The target is a thioesterase domain-containing protein, or possibly one domain of it.

Target sequence: MELLVNEPGNVHYTMTIRDEHLSSPGTCHGGVLAGLMDATLGAAALSLAFTAGELVSTVEFKINYLHPVRLHDHLLAHGVVEHSGKTLVVSSALITCPTRDNLVVARGLGTFNRYPATKRDFHELLFPPDTN

The starting design, a 68-residue minibinder: SEEYETDDLKDLARRVKKVWEEGYAKGLRVILRVREDEDGNVVIDIFVRDPDEPEWELIEVLTLDINN

Predicted starting complex, target first:
Amino acid sequence: MELLVNEPGNVHYTMTIRDEHLSSPGTCHGGVLAGLMDATLGAAALSLAFTAGELVSTVEFKINYLHPVRLHDHLLAHGVVEHSGKTLVVSSALITCPTRDNLVVARGLGTFNRYPATKRDFHELLFPPDTN
Amino acid sequence: SEEYETDDLKDLARRVKKVWEEGYAKGLRVILRVREDEDGNVVIDIFVRDPDEPEWELIEVLTLDINN
Repeated sequence: MELLVNEPGNVHYTMTIRDEHLSSPGTCHGGVLAGLMDATLGAAALSLAFTAGELVSTVEFKINYLHPVRLHDHLLAHGVVEHSGKTLVVSSALITCPTRDNLVVARGLGTFNRYPATKRDFHELLFPPDTN
Repeated sequence: SEEYETDDLKDLARRVKKVWEEGYAKGLRVILRVREDEDGNVVIDIFVRDPDEPEWELIEVLTLDINN
């Protein structure tokens, strides 16, 4: 899994589906997609808040599962900040599959709380255990 | 490319902000690639591109030492 920051508040994650991500033969578990969505929405918010010396924590997010995801699918998650205030950041994201004609497989929206940083929190935001 | 290492998250944030501001002031495109190294440290590769040129150039690698 790889994070690219295009500019503050605009990020991409990439991920390839492997056997450990499956809920049934050939089909990716929705929890894996939810983990990728949370990471992507959060990284977009983080990339903006980070310049002010702050991290973010998830208040809530929504995901819509639009199409099944399968073993060996390559996923591209694109996250952008929609709103940034003093305490809250709102991000949106799409997960696409470039190897399936950029099929949109999920979308989401999330709200994040800004807080003073620790480096352990920073590492966990960037490399959550469930998406590696 | 230049290499920079710190164990201070705020120092890392200031360095990233400085690199972004300098690149934007020069009219460059700036992209960061965030990865984890073998020791679990956070590594940020900083690429720039003149919008009139096709090539990205790695100009800096920043490492945050998680273990200190």

The site comprises the target's N-terminal strand (Glu2 to Glu7), a helix bearing Phe50 and Thr51, and a partly helical stretch from Ala117 to Phe127. All structures and binding outcomes here are computed, not measured. Each step modifies the baseline, meaning the best design so far, and is compared with it.

## Step 1: G40A

True or false: the G40A variant is predicted to bind better than the baseline.

Result: False, the two tie, and Gly40 stays. This residue in the binder's third strand hydrogen-bonds to target His123 through its backbone. Alanine does the same, and its methyl group adds no contact.

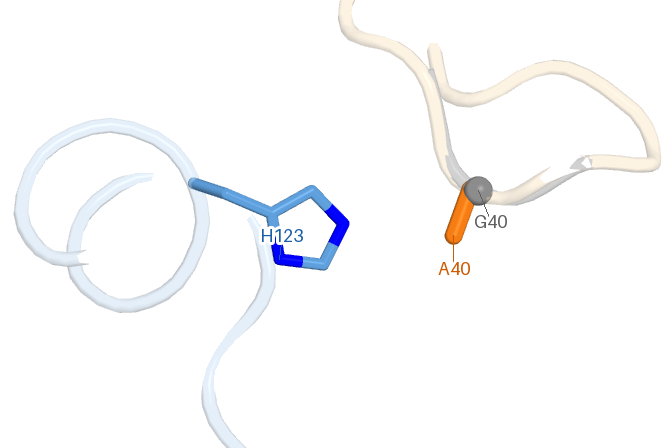
G40A beside target His123, with the old residue in gray, the new in orange and the target in blue. Only one of the repeated predictions is pictured each time, with dashes for its possible hydrogen bonds; the text follows the consensus of the predictions, so the two can differ.

## Step 2: D7L

Is complex formation favored or disfavored by D7L?

Result: Disfavored, by prediction, so Asp7 stays. The backbone of this binder loop residue hydrogen-bonds to target Lys119, whereas leucine makes no lasting contact. Binder Val16 and Ile66 also lose touch with target Phe50 and Lys119, respectively. Aspartate may help hold the loop in shape.

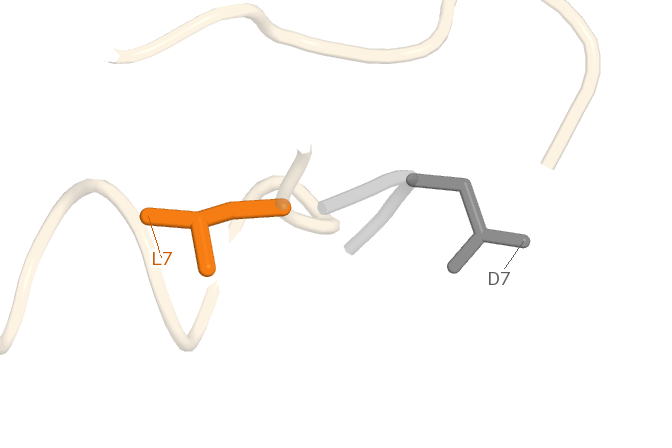
D7L, with the old binder laid onto the new pose and no target residue near enough to draw.

## Step 3: V42L

What is the binding verdict on V42L?

Result: Unfavorable: predicted binding is weaker, and Val42 remains. From the binder's third strand, valine rests against target Phe122, His123, Leu126 and Phe127. Leucine keeps only Phe122 and Leu126, and binder Leu12, Val34 and Ile66 lose contacts too. The longer side chain may wedge the surfaces apart.

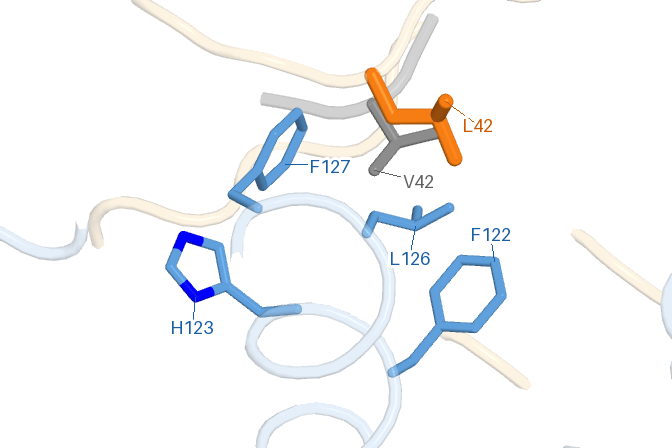
V42L with target Phe122, His123, Leu126 and Phe127.

## Step 4: L32R

Does binding get worse or better with L32R?

Result: Far worse, the prediction says, and the substitution is dropped. Leu32, in the binder's second strand, pairs backbone to backbone with target Val5 and packs against it. The arginine variant cannot be placed reliably, so its contacts are unknown. Burying a charge in this hydrophobic spot is probably costly.

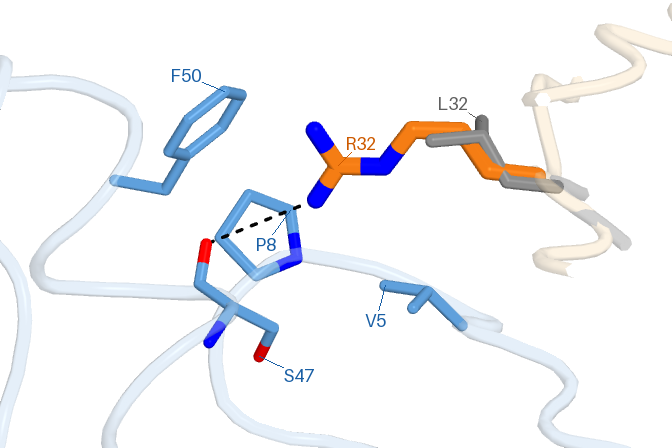
L32R with target Val5, Pro8, Ser47 and Phe50.

## Step 5: D65I

Should D65I be a priority when choosing binders to make?

Result: Not particularly; predicted binding is about the same, and Asp65 stays. Either residue in this binder loop hydrogen-bonds to target Lys119 through its backbone, which may explain the tolerance. Binder Asn68 loses its own bond to Lys119 at no evident cost.

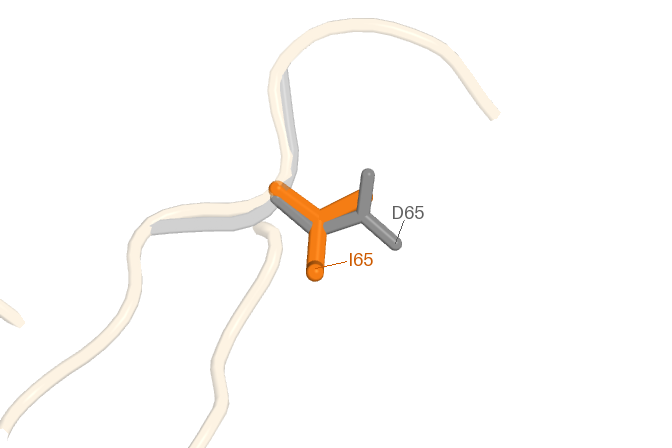
D65I, with no target residue near enough to draw.

## Step 6: V30Y

Would you regret ordering V30Y, binding-wise?

Result: Probably; modelled binding worsens, so Val30 stays. At this position in the binder's second strand, both residues only graze target Val5 and Asn6. Binder Trp20 even gains contact with target Glu7, so the contacts do not explain the decline.

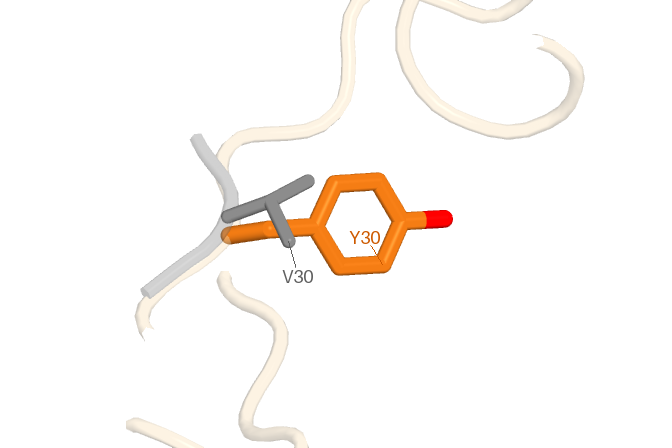
V30Y, with no target residue close enough to appear.

## Step 7: K17H

True or false: the K17H variant is expected to outperform the baseline in binding.

Result: False, it is expected to underperform, and Lys17 remains. From the binder's first helix, lysine lies against target Thr51, which histidine scarcely reaches. A long, flexible chain seems to span this gap better than a shorter, stiffer ring.

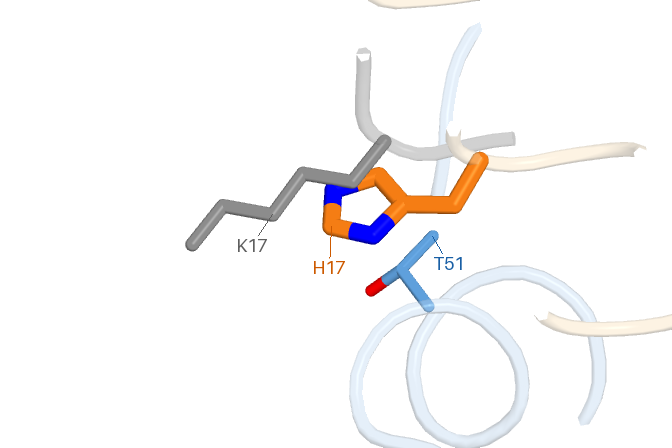
K17H beside target Thr51.

## Step 8: L9W and D65W

Do L9W and D65W together favor or disfavor complex formation?

Result: Neither, by prediction, and the baseline stands. Leu9, in the binder's first helix, nestles among target Phe50, Ala117, Thr118, Lys119 and Phe122. Tryptophan trades Thr118 and Phe122 for Gly53, Glu54 and Leu55, and hydrogen-bonds to the Ala117 backbone. Binder Trp65 keeps the backbone bond to target Lys119, while binder Ile66 and Asn68 lose contact with that lysine. Gains and losses may cancel, but this step cannot separate the substitutions.

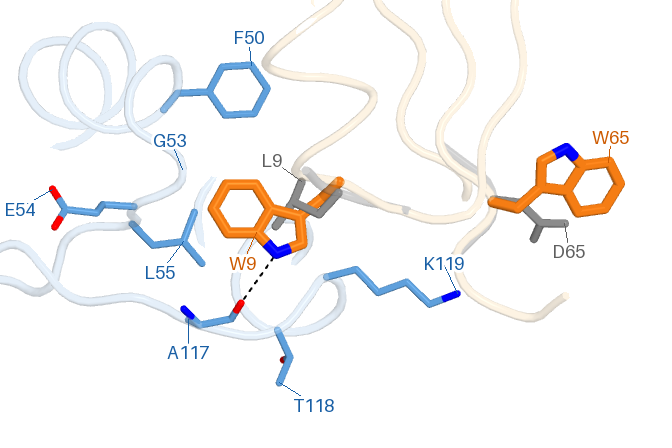
L9W and D65W with target Phe50, Gly53 to Leu55, and Ala117 to Lys119.

## Step 9: I31R

What is the binding verdict on I31R?

Result: Favorable: predicted binding is stronger, and I31R joins the baseline. In the binder's second strand, isoleucine packs against target Leu4 and Asn6; arginine instead hydrogen-bonds to Asn6. Binder Trp20 also leaves target Thr51 and gains Asn6 and Glu7. A hydrogen-bond donor plausibly suits the polar asparagine better than a hydrocarbon does.

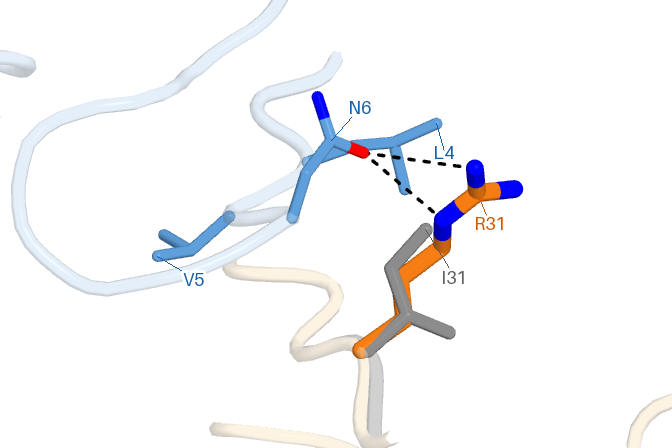
I31R with target Leu4, Val5 and Asn6.

## Step 10: A13S and L64F

Does binding get worse or better with A13S and L64F?

Result: Better, according to the prediction, and both are carried forward. In the binder's first helix, Ser13 retains alanine's contact with target Phe50 and, now bearing a hydroxyl, adds hydrogen bonds to the backbones of Phe50 and Gly53. In the fourth strand, binder Phe64 meets target Lys119 and Phe122 as leucine does, but with an aromatic ring. Binder Leu9 loses contact with Lys119. Either substitution, or both, could supply the gain.

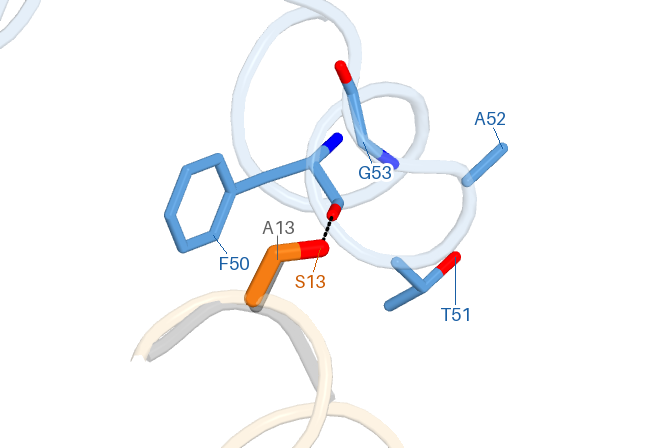
A13S with target Phe50, Thr51, Ala52 and Gly53.

## Step 11: L32G and I66M

Should a binder with L32G and I66M be a priority?

Result: No; predicted binding falls sharply, and neither is kept. Binder Gly32 still pairs with the backbone of target Val5 but has no side chain to pack against it. In the binder loop, Met66 preserves isoleucine's contacts with target Lys119 and His123. The binder's first helix also loses contacts with target Phe50, Thr51 and Gly53. Given Step 4, losing leucine is the likelier cause, though neither substitution is tested alone.

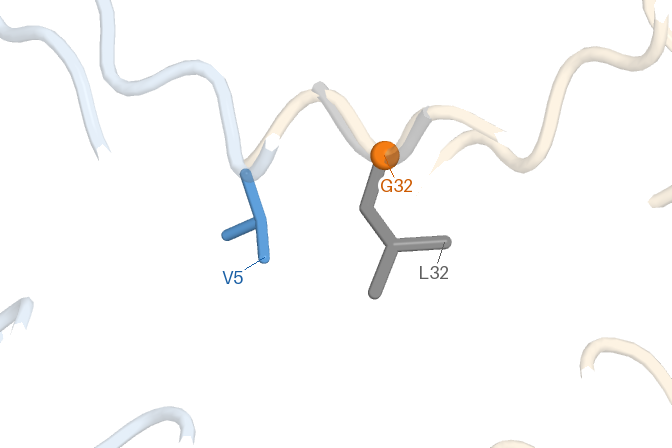
L32G beside target Val5.

## Step 12: L9W

Would you regret ordering L9W on its own?

Result: Probably; computed binding gets worse, and the baseline stands. Binder Trp9 keeps target Phe50, reaches Gly53 and bonds to the Ala117 backbone, but gives up leucine's packing with Ala117, Thr118 and Phe122. The large ring probably fits this hollow poorly. The tie in Step 8 involves both D65W and an earlier baseline, so either could explain the difference.

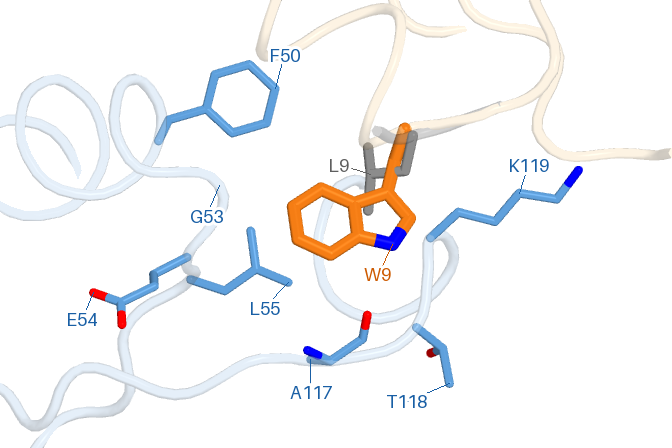
L9W with target Phe50, Gly53 to Leu55, and Ala117 to Lys119.

## Step 13: S13N

True or false: the S13N variant is predicted to bind better than the baseline.

Result: False, it is predicted to bind worse, so Ser13 stays. Binder Asn13 still touches target Phe50 and bonds to its backbone, but the bond to Gly53 disappears, and binder Lys17 parts from target Thr51. The amide may be too bulky for a space that fits a hydroxyl.

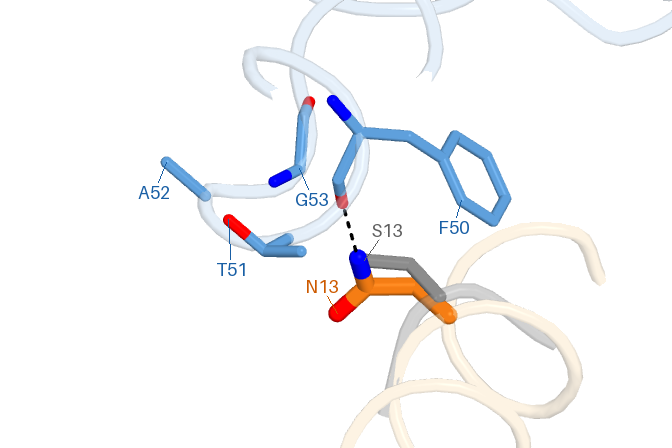
S13N with target Phe50, Thr51, Ala52 and Gly53.

## Step 14: V34F

Is complex formation favored or disfavored by V34F?

Result: Disfavored in the prediction, and Val34 remains. This residue in the binder's second strand pairs with the backbone of target Leu3 and packs against Leu3 and Leu126. Phenylalanine keeps all this and reaches target Val5, but binder Leu32 loses its packing there. The ring appears to displace a useful neighbor.

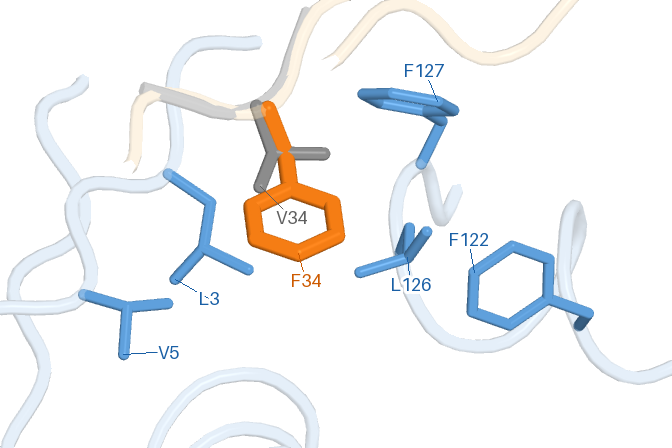
V34F with target Leu3, Val5, Phe122, Leu126 and Phe127.

## Step 15: L9I

What is the binding verdict on L9I?

Result: Favorable: modelled binding strengthens, and L9I enters the baseline. Binder Ile9 touches the same target residues as leucine: Phe50, Ala117, Thr118 and Phe122. The contacts therefore do not explain the gain, though branching nearer the backbone may give a snugger fit.

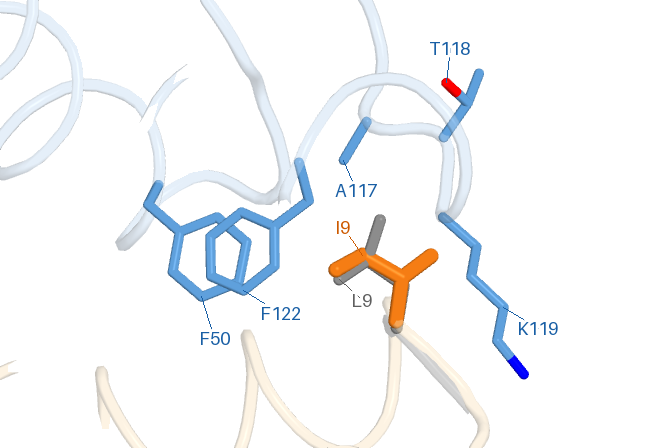
L9I with target Phe50, Ala117, Thr118, Lys119 and Phe122.

## Step 16: S13N

With binder Ile9 in place, does S13N make binding worse or better?

Result: Worse again, by prediction, and Ser13 stays. Binder Asn13 touches target Phe50 but loses serine's hydrogen bonds to both Phe50 and Gly53. Binder Ile9 and Lys17 also separate from target Ala117 and Thr51, respectively, again suggesting crowding.

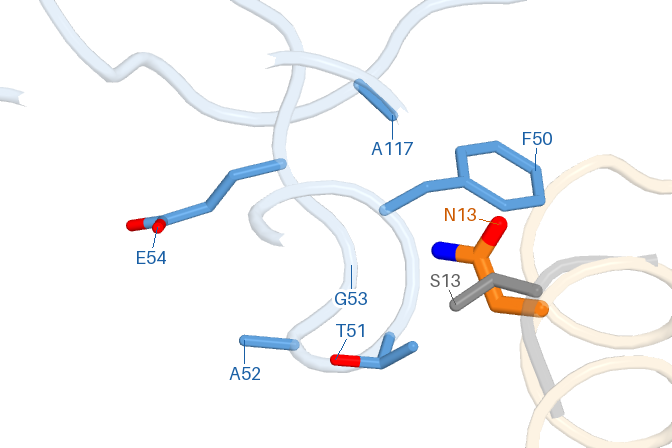
S13N with target Phe50 to Glu54 and Ala117.

## What the target asks of a binder

The best design comes from Step 15. It carries L9I, A13S, I31R and L64F, and is predicted to bind far better than the starting design, with a confidently modelled interface.

Final sequence: SEEYETDDIKDLSRRVKKVWEEGYAKGLRVRLRVREDEDGNVVIDIFVRDPDEPEWELIEVLTFDINN

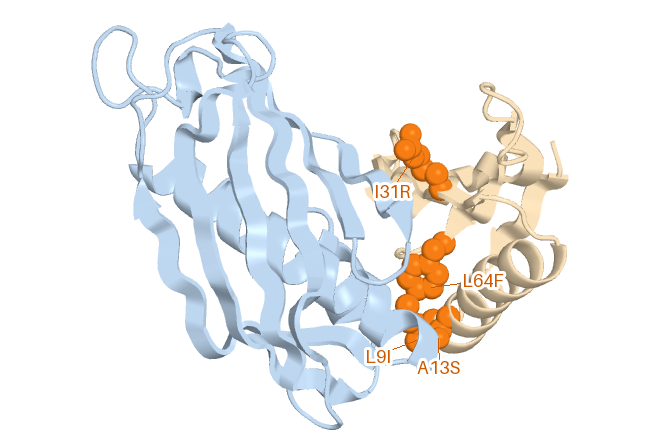
The final complex, with the target in pale blue, the binder in pale orange and the substituted side chains as orange spheres.

The predictions favor a binder strand that pairs with target Leu3 and Val5, with leucine at binder position 32, compact valine at 34 and arginine at 31 to hydrogen-bond with target Asn6. Around target Phe50, they favor a binder helix with medium-sized, hydrophobic Ile9, small, polar Ser13 and a long Lys17 reaching target Thr51. Binder Leu12, Val16 and Trp20 add packing, though no alternatives are tried.

Against the target helix bearing Phe122, the predictions prefer valine to leucine at binder position 42 and accommodate Phe64, whose own contribution is not isolated. They also favor retaining binder Asp7 and Val30, while positions 40 and 65 tolerate the single substitutions tried. They argue against extra bulk at binder positions 9, 34 and 42, against asparagine at 13 and, above all, against giving up the hydrophobic side chain of Leu32.